# Side-chain swaps in a nanobody against a bacterial peptidase A2 domain

A surface that mixes charged and greasy side chains with exposed strand backbone poses a problem: a binder must cover the nonpolar groups without leaving the polar ones stripped of water and unpaired. The site considered here, on a bacterial peptidase A2 domain-containing protein, is such a surface.

Target sequence: MLESRKFPFIERSNTSGVSSNMPYLPLTLTHKNRSIEVMALLDTGASVNVLPYEIGLQLGAIWEQQKVPIQLAGNLAHFHARGLILSATIAEFSPVLLAFAWTESREAPVILGHMNFFAEFDVCFYRADLAFEVHPRRK

Starting nanobody: QLQLVESGGGLVQAGGSMRLSCAASGFTEDSVMGWHRQAPGKQRELVAKIGRYFKYYDDSVKGRFTISRDNTKNTVYLQMNSLKVEDTAVYYCAAGLGIYSVELDYWGQGTQVTVSS

Numbering is sequential along each chain, not by an antibody scheme. Structures and binding outcomes alike are computed, reflecting a model's judgement of the interface rather than measurement. Each variant is made from and compared with the working design, the best so far.

## R52Y and F54M

Together, R52Y and F54M in CDR2 raise predicted affinity, and both are kept. Binder Arg52 bonds to the backbone of target Ser13 but sits near the like-charged Arg12. Tyr52 instead lies against Arg12 and hydrogen-bonds to the target's Glu11 backbone, while binder Glu29 and Asp30 gain salt bridges to Arg12. Met54 retains target Ile36 but loses the phenylalanine's contact with Val38 and Ile55.

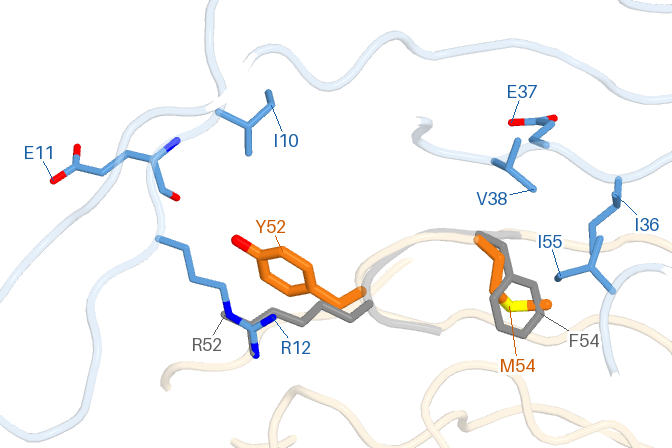
R52Y and F54M near target Arg12 and Ile36, with old side chains gray, new ones orange and target residues blue. Throughout, dashed lines are the polar contacts of just the one model drawn; the text counts only contacts that most of the models share.

## Y52R

The reversal Y52R scores below the working design. Arginine only grazes target Met39, and the CDR1 salt bridges to target Arg12 disappear. This isolates a benefit of Tyr52, which stays: a neutral ring probably suits Arg12 better than another positive charge.

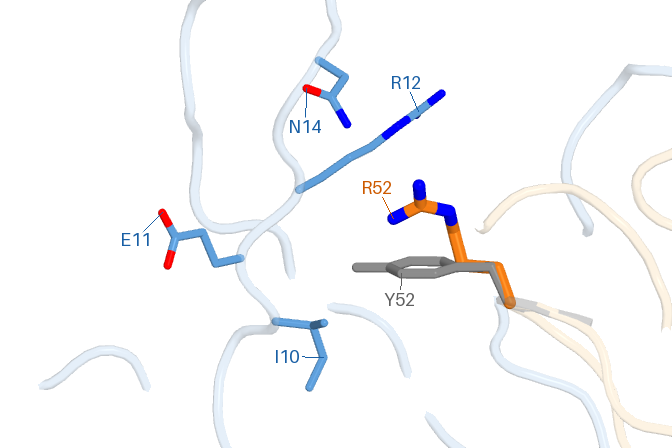
Y52R beside target Glu11 and Arg12.

## Y56I

With Y56I the modelled interaction gets stronger, and the swap is carried forward. Both side chains rest against target Ile36 and Gln58. In CDR3, however, the backbones of Tyr100 and Ser101 gain hydrogen bonds to Gln58, and Val102 reaches target Leu57. The smaller residue may let that loop settle against the helix, although binder Lys49 and Tyr100 give up some packing.

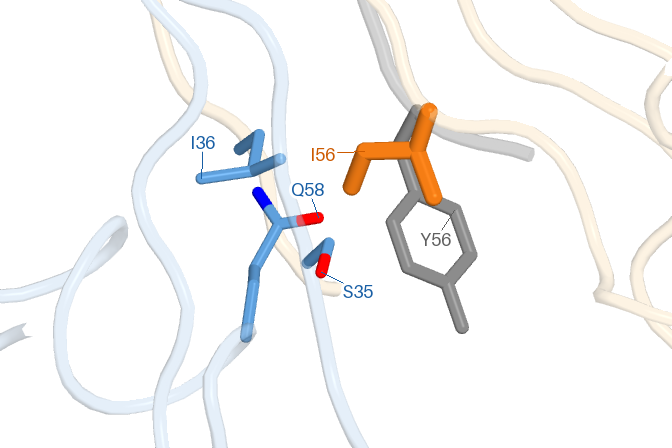
Y56I beside target Ile36 and Gln58.

## Y52Q and M54W

Predicted affinity falls sharply when Y52Q is paired with M54W. Binder Tyr52 had engaged target Glu11 and Arg12, and Met54 target Ile36, but the variant cannot be placed reliably. Either the lost ring at 52 or the added bulk at 54 could be responsible.

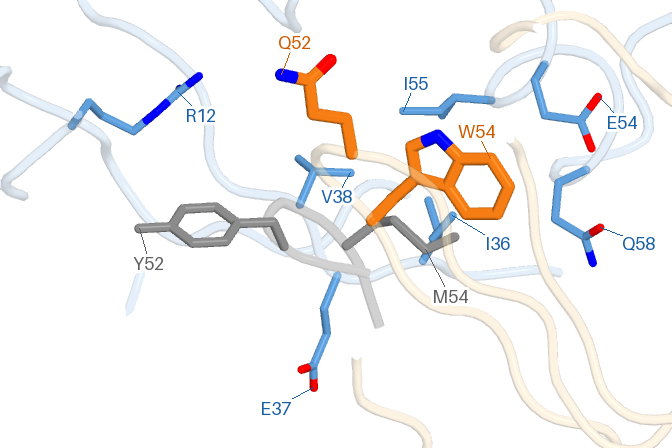
Y52Q and M54W with target Arg12, Ile36 and Ile55.

## K49N and Y53M

The variant carrying K49N and Y53M is far inferior by the score, and its binding geometry is uncertain. In the working design, Lys49 hydrogen-bonds to target Gln58, while Tyr53 bonds to target Arg12, covers Tyr24 and Met39, and pairs with the Met39 backbone. Asparagine may be too short, and methionine has neither ring nor hydroxyl; their effects cannot be separated.

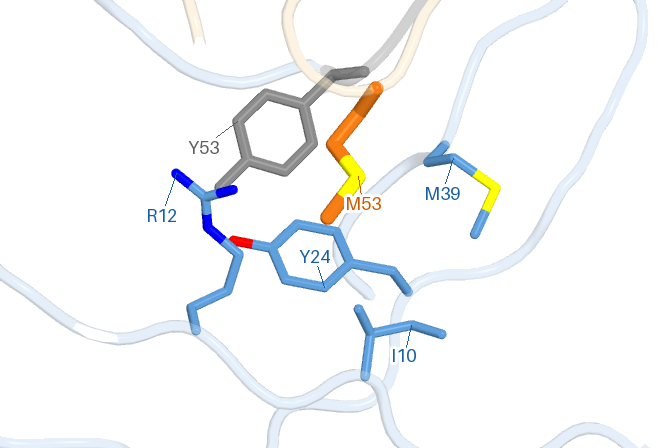
Y53M among target Arg12, Tyr24 and Met39.

## K55I and S101K

Combining K55I with S101K gives a nanobody predicted to bind much more weakly. Binder Lys55 and Ser101 had used their backbones to bond to target Glu37 and Gln58, respectively. New side chains could in principle preserve such bonds, and without a dependable structure the contacts leave the loss unexplained.

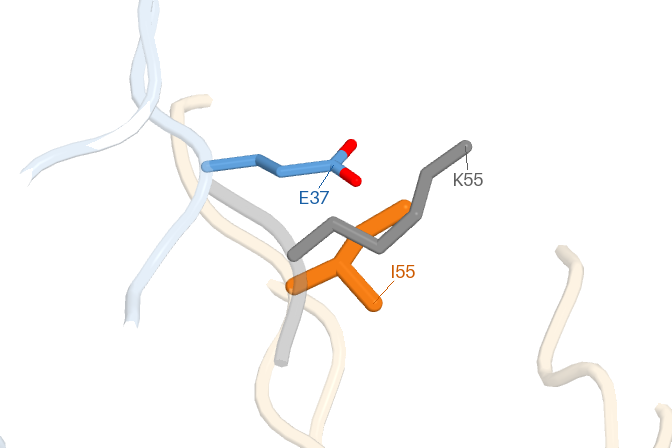
K55I next to target Glu37.

## I99L

I99L, in CDR3, scores above the working design and is adopted. Leucine only brushes target Glu107, against which isoleucine had packed, but neighbouring binder Tyr100 gains a hydrogen bond to the backbone of target Ala108. The benefit may be indirect, with the shifted branch point allowing the tyrosine to sit better.

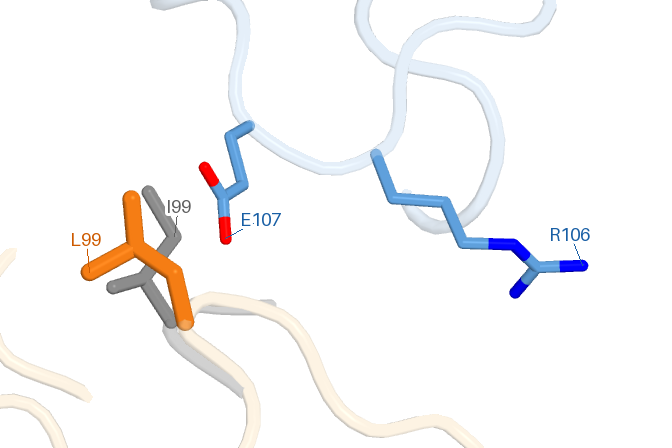
I99L near target Arg106 and Glu107.

## Y52D

Y52D makes the modelled interaction much weaker. A backbone hydrogen bond to target Arg12 replaces the ring's packing, and Arg12 loses its salt bridge with binder Asp30 and its hydrogen bond with binder Tyr53. Although opposite in charge to arginine, aspartate may concentrate too much negative charge near the CDR1 acids.

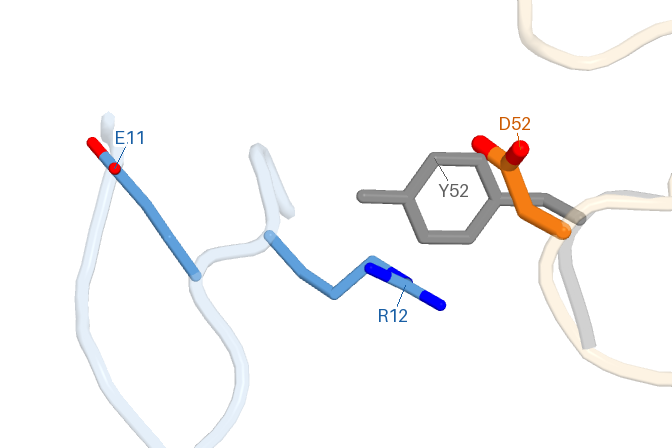
Y52D alongside target Glu11 and Arg12.

## S101K

On its own, S101K lowers predicted affinity steeply. The backbone bond to target Gln58 survives, but hydrogen bonds vanish between binder Lys49 and Gln58, Tyr100 and target Ala108, and Val102 and target Glu54. The long side chain seems to unsettle its surroundings, which could also account for the result with K55I.

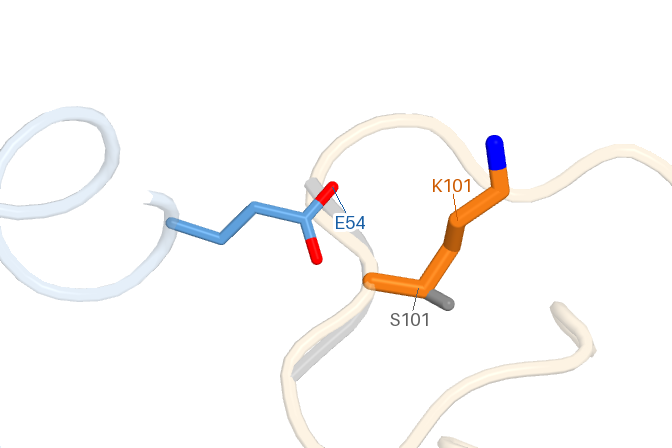
S101K next to target Glu54.

## K55H

The K55H variant scores far below the working design and has no trustworthy placement. Binder Lys55 pairs with the backbone of target Glu37 and also lies against that residue. A flexible, positive chain plausibly suits this acidic neighbour better than a short, mostly neutral ring.

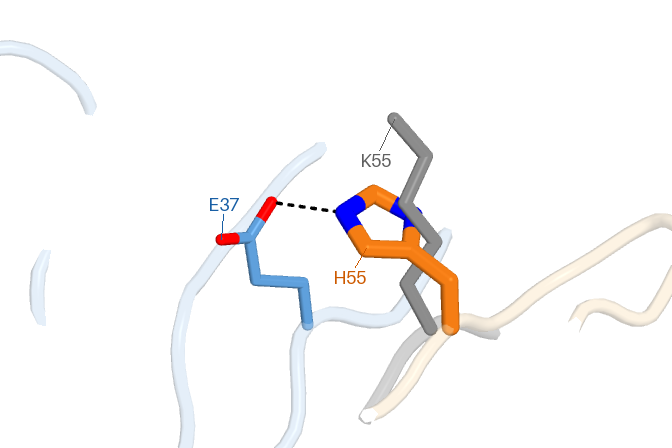
K55H beside target Glu37.

## Y100Q

After Y100Q, predicted binding is far weaker. Binder Tyr100 had covered target Pro52 and Ile55 while bonding to Gln58 and Ala108. The new contacts are uncertain, but glutamine, though able to hydrogen-bond, probably cannot replace the ring's broad nonpolar face.

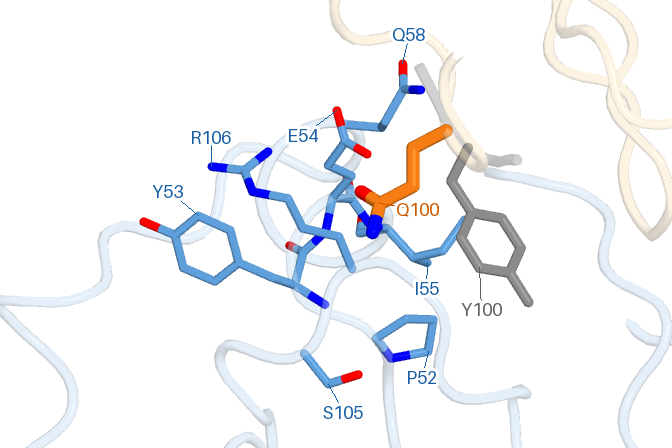
Y100Q laid onto the earlier design's pose, near target Pro52, Ile55 and Gln58.

## M54D

M54D is markedly inferior by the score, with no reliable complex predicted. Binder Met54 sits against target Ile36 and Ile55 in the working design. A carboxylate there would presumably have to shed water without finding a compensating partner.

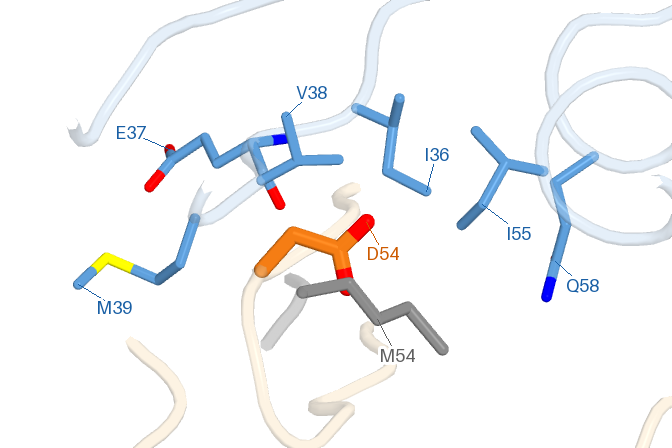
M54D superimposed on the earlier design's pose, by target Ile36, Val38 and Ile55.

## K49Q and Y53K

With K49Q and Y53K, predicted affinity drops a long way, and the binding arrangement is unresolved. Glutamine may not maintain the bond from binder Lys49 to target Gln58. Lys53 removes the ring covering target Tyr24 and Met39 and would bring positive charge near Arg12. Neither swap can be blamed alone.

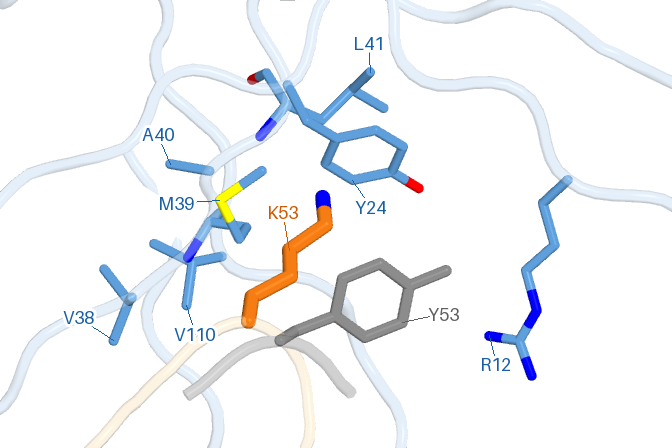
Y53K overlaid on the earlier design's pose, among target Arg12, Tyr24 and Met39.

## V102G

V102G greatly weakens the modelled interaction, leaving no credible pose. Binder Val102 had touched Glu54, Leu57 and Gln58 on the target helix, with a backbone bond to Glu54. Glycine removes the side chain and may also make CDR3 too flexible.

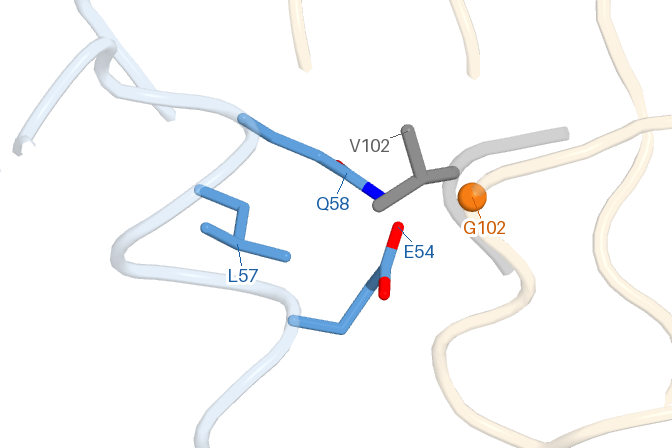
V102G facing target Glu54, Leu57 and Gln58.

## Y100F

The Y100F variant is predicted to bind more weakly. Phenylalanine preserves the packing against target Pro52 and Ile55 and the backbone bond to Gln58, but loses the bond to Ala108. The penalty is milder than with glutamine, suggesting that ring and hydroxyl both contribute.

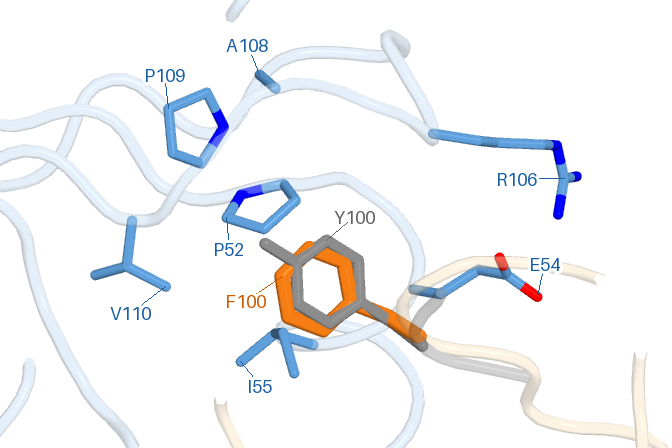
Y100F among target Pro52, Ile55 and Ala108.

## M33L and M54F

M33L with M54F scores about level with the working design, so neither is retained. Binder position 33, in CDR1, makes no lasting target contact with either side chain. Phe54 adds target Val38 to the methionine's partners, Ile36 and Ile55, while binder Lys55 stops packing against target Glu37. These changes may offset each other.

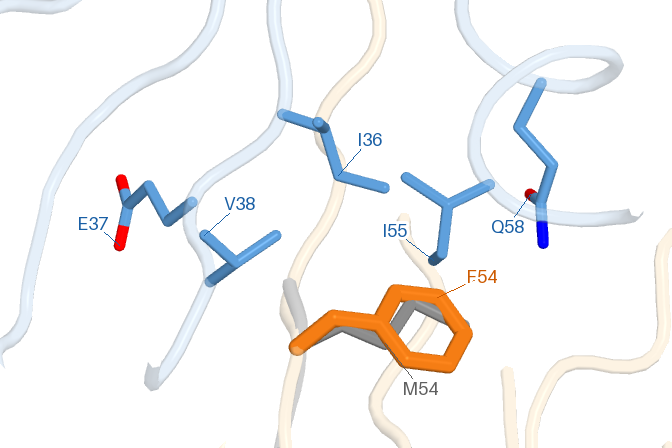
M54F against target Ile36, Val38 and Ile55.

## M54F and I56L

Predicted affinity rises when M54F comes with I56L, and both enter the working design. Phe54 again reaches target Val38 as binder Lys55 loses its packing. Leu56 keeps the isoleucine's target partners, Ile36 and Gln58, and binder Tyr100 gains contact with target Arg106. Leucine may fit better beside the ring, but neither swap is tested alone.

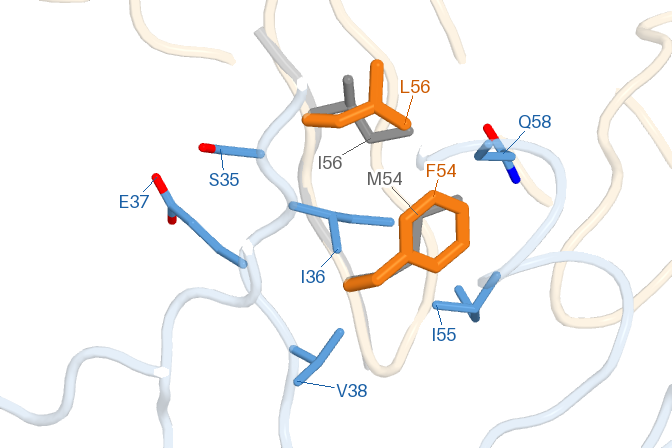
M54F and I56L with target Ile36, Val38, Ile55 and Gln58.

## Y53H

Y53H scores far below the working design and cannot be positioned with confidence. Histidine is aromatic but smaller and more polar, and probably cannot both cover target Tyr24 and Met39 and bond to Arg12 as binder Tyr53 does.

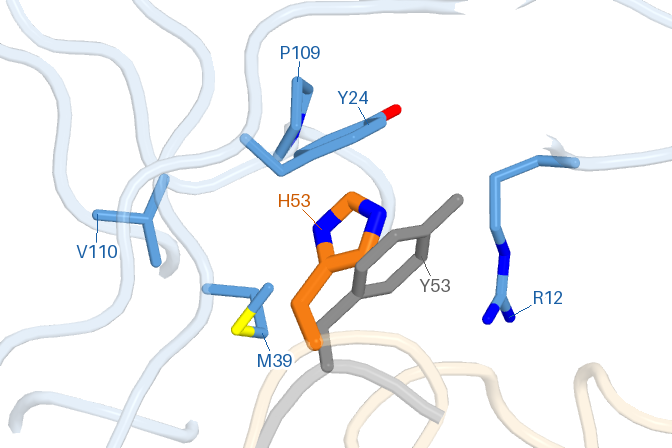
Y53H near target Arg12, Tyr24 and Met39.

## The resulting design: R52Y, Y56L and I99L

The best design overall is the variant made with M54F and I56L. It differs from the start by R52Y, Y56L and I99L, has a confidently modelled interface and is predicted to bind far more tightly.

Final sequence: QLQLVESGGGLVQAGGSMRLSCAASGFTEDSVMGWHRQAPGKQRELVAKIGYYFKLYDDSVKGRFTISRDNTKNTVYLQMNSLKVEDTAVYYCAAGLGLYSVELDYWGQGTQVTVSS

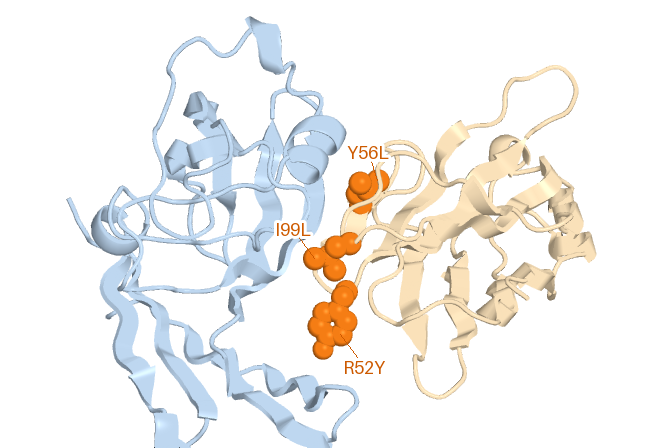
The final complex, with the target pale blue, the binder pale orange and side chains that differ from the start as orange spheres.

The predictions favor a CDR2 that pairs its backbone with the target strand at Glu37 and Met39 through binder positions 55 and 53. Around target Arg12, they favor tyrosines at 52 and 53, with CDR1 Glu29 and Asp30 supplying the countercharge. The patch around target Ile36 suits phenylalanine or methionine at binder position 54 and an aliphatic residue at 56. Lysine is preferred at 55, and possibly at 49, which is changed only in pairs.

In CDR3, the predictions favor Leu99, a small Ser101, Val102 against the target helix, and Tyr100 with both ring and hydroxyl. The binder swaps to avoid are those that put either charge at 52, aspartate at 54, histidine at 55 or lysine at 101, or that take away the packing surface of Tyr53, Tyr100 or Val102.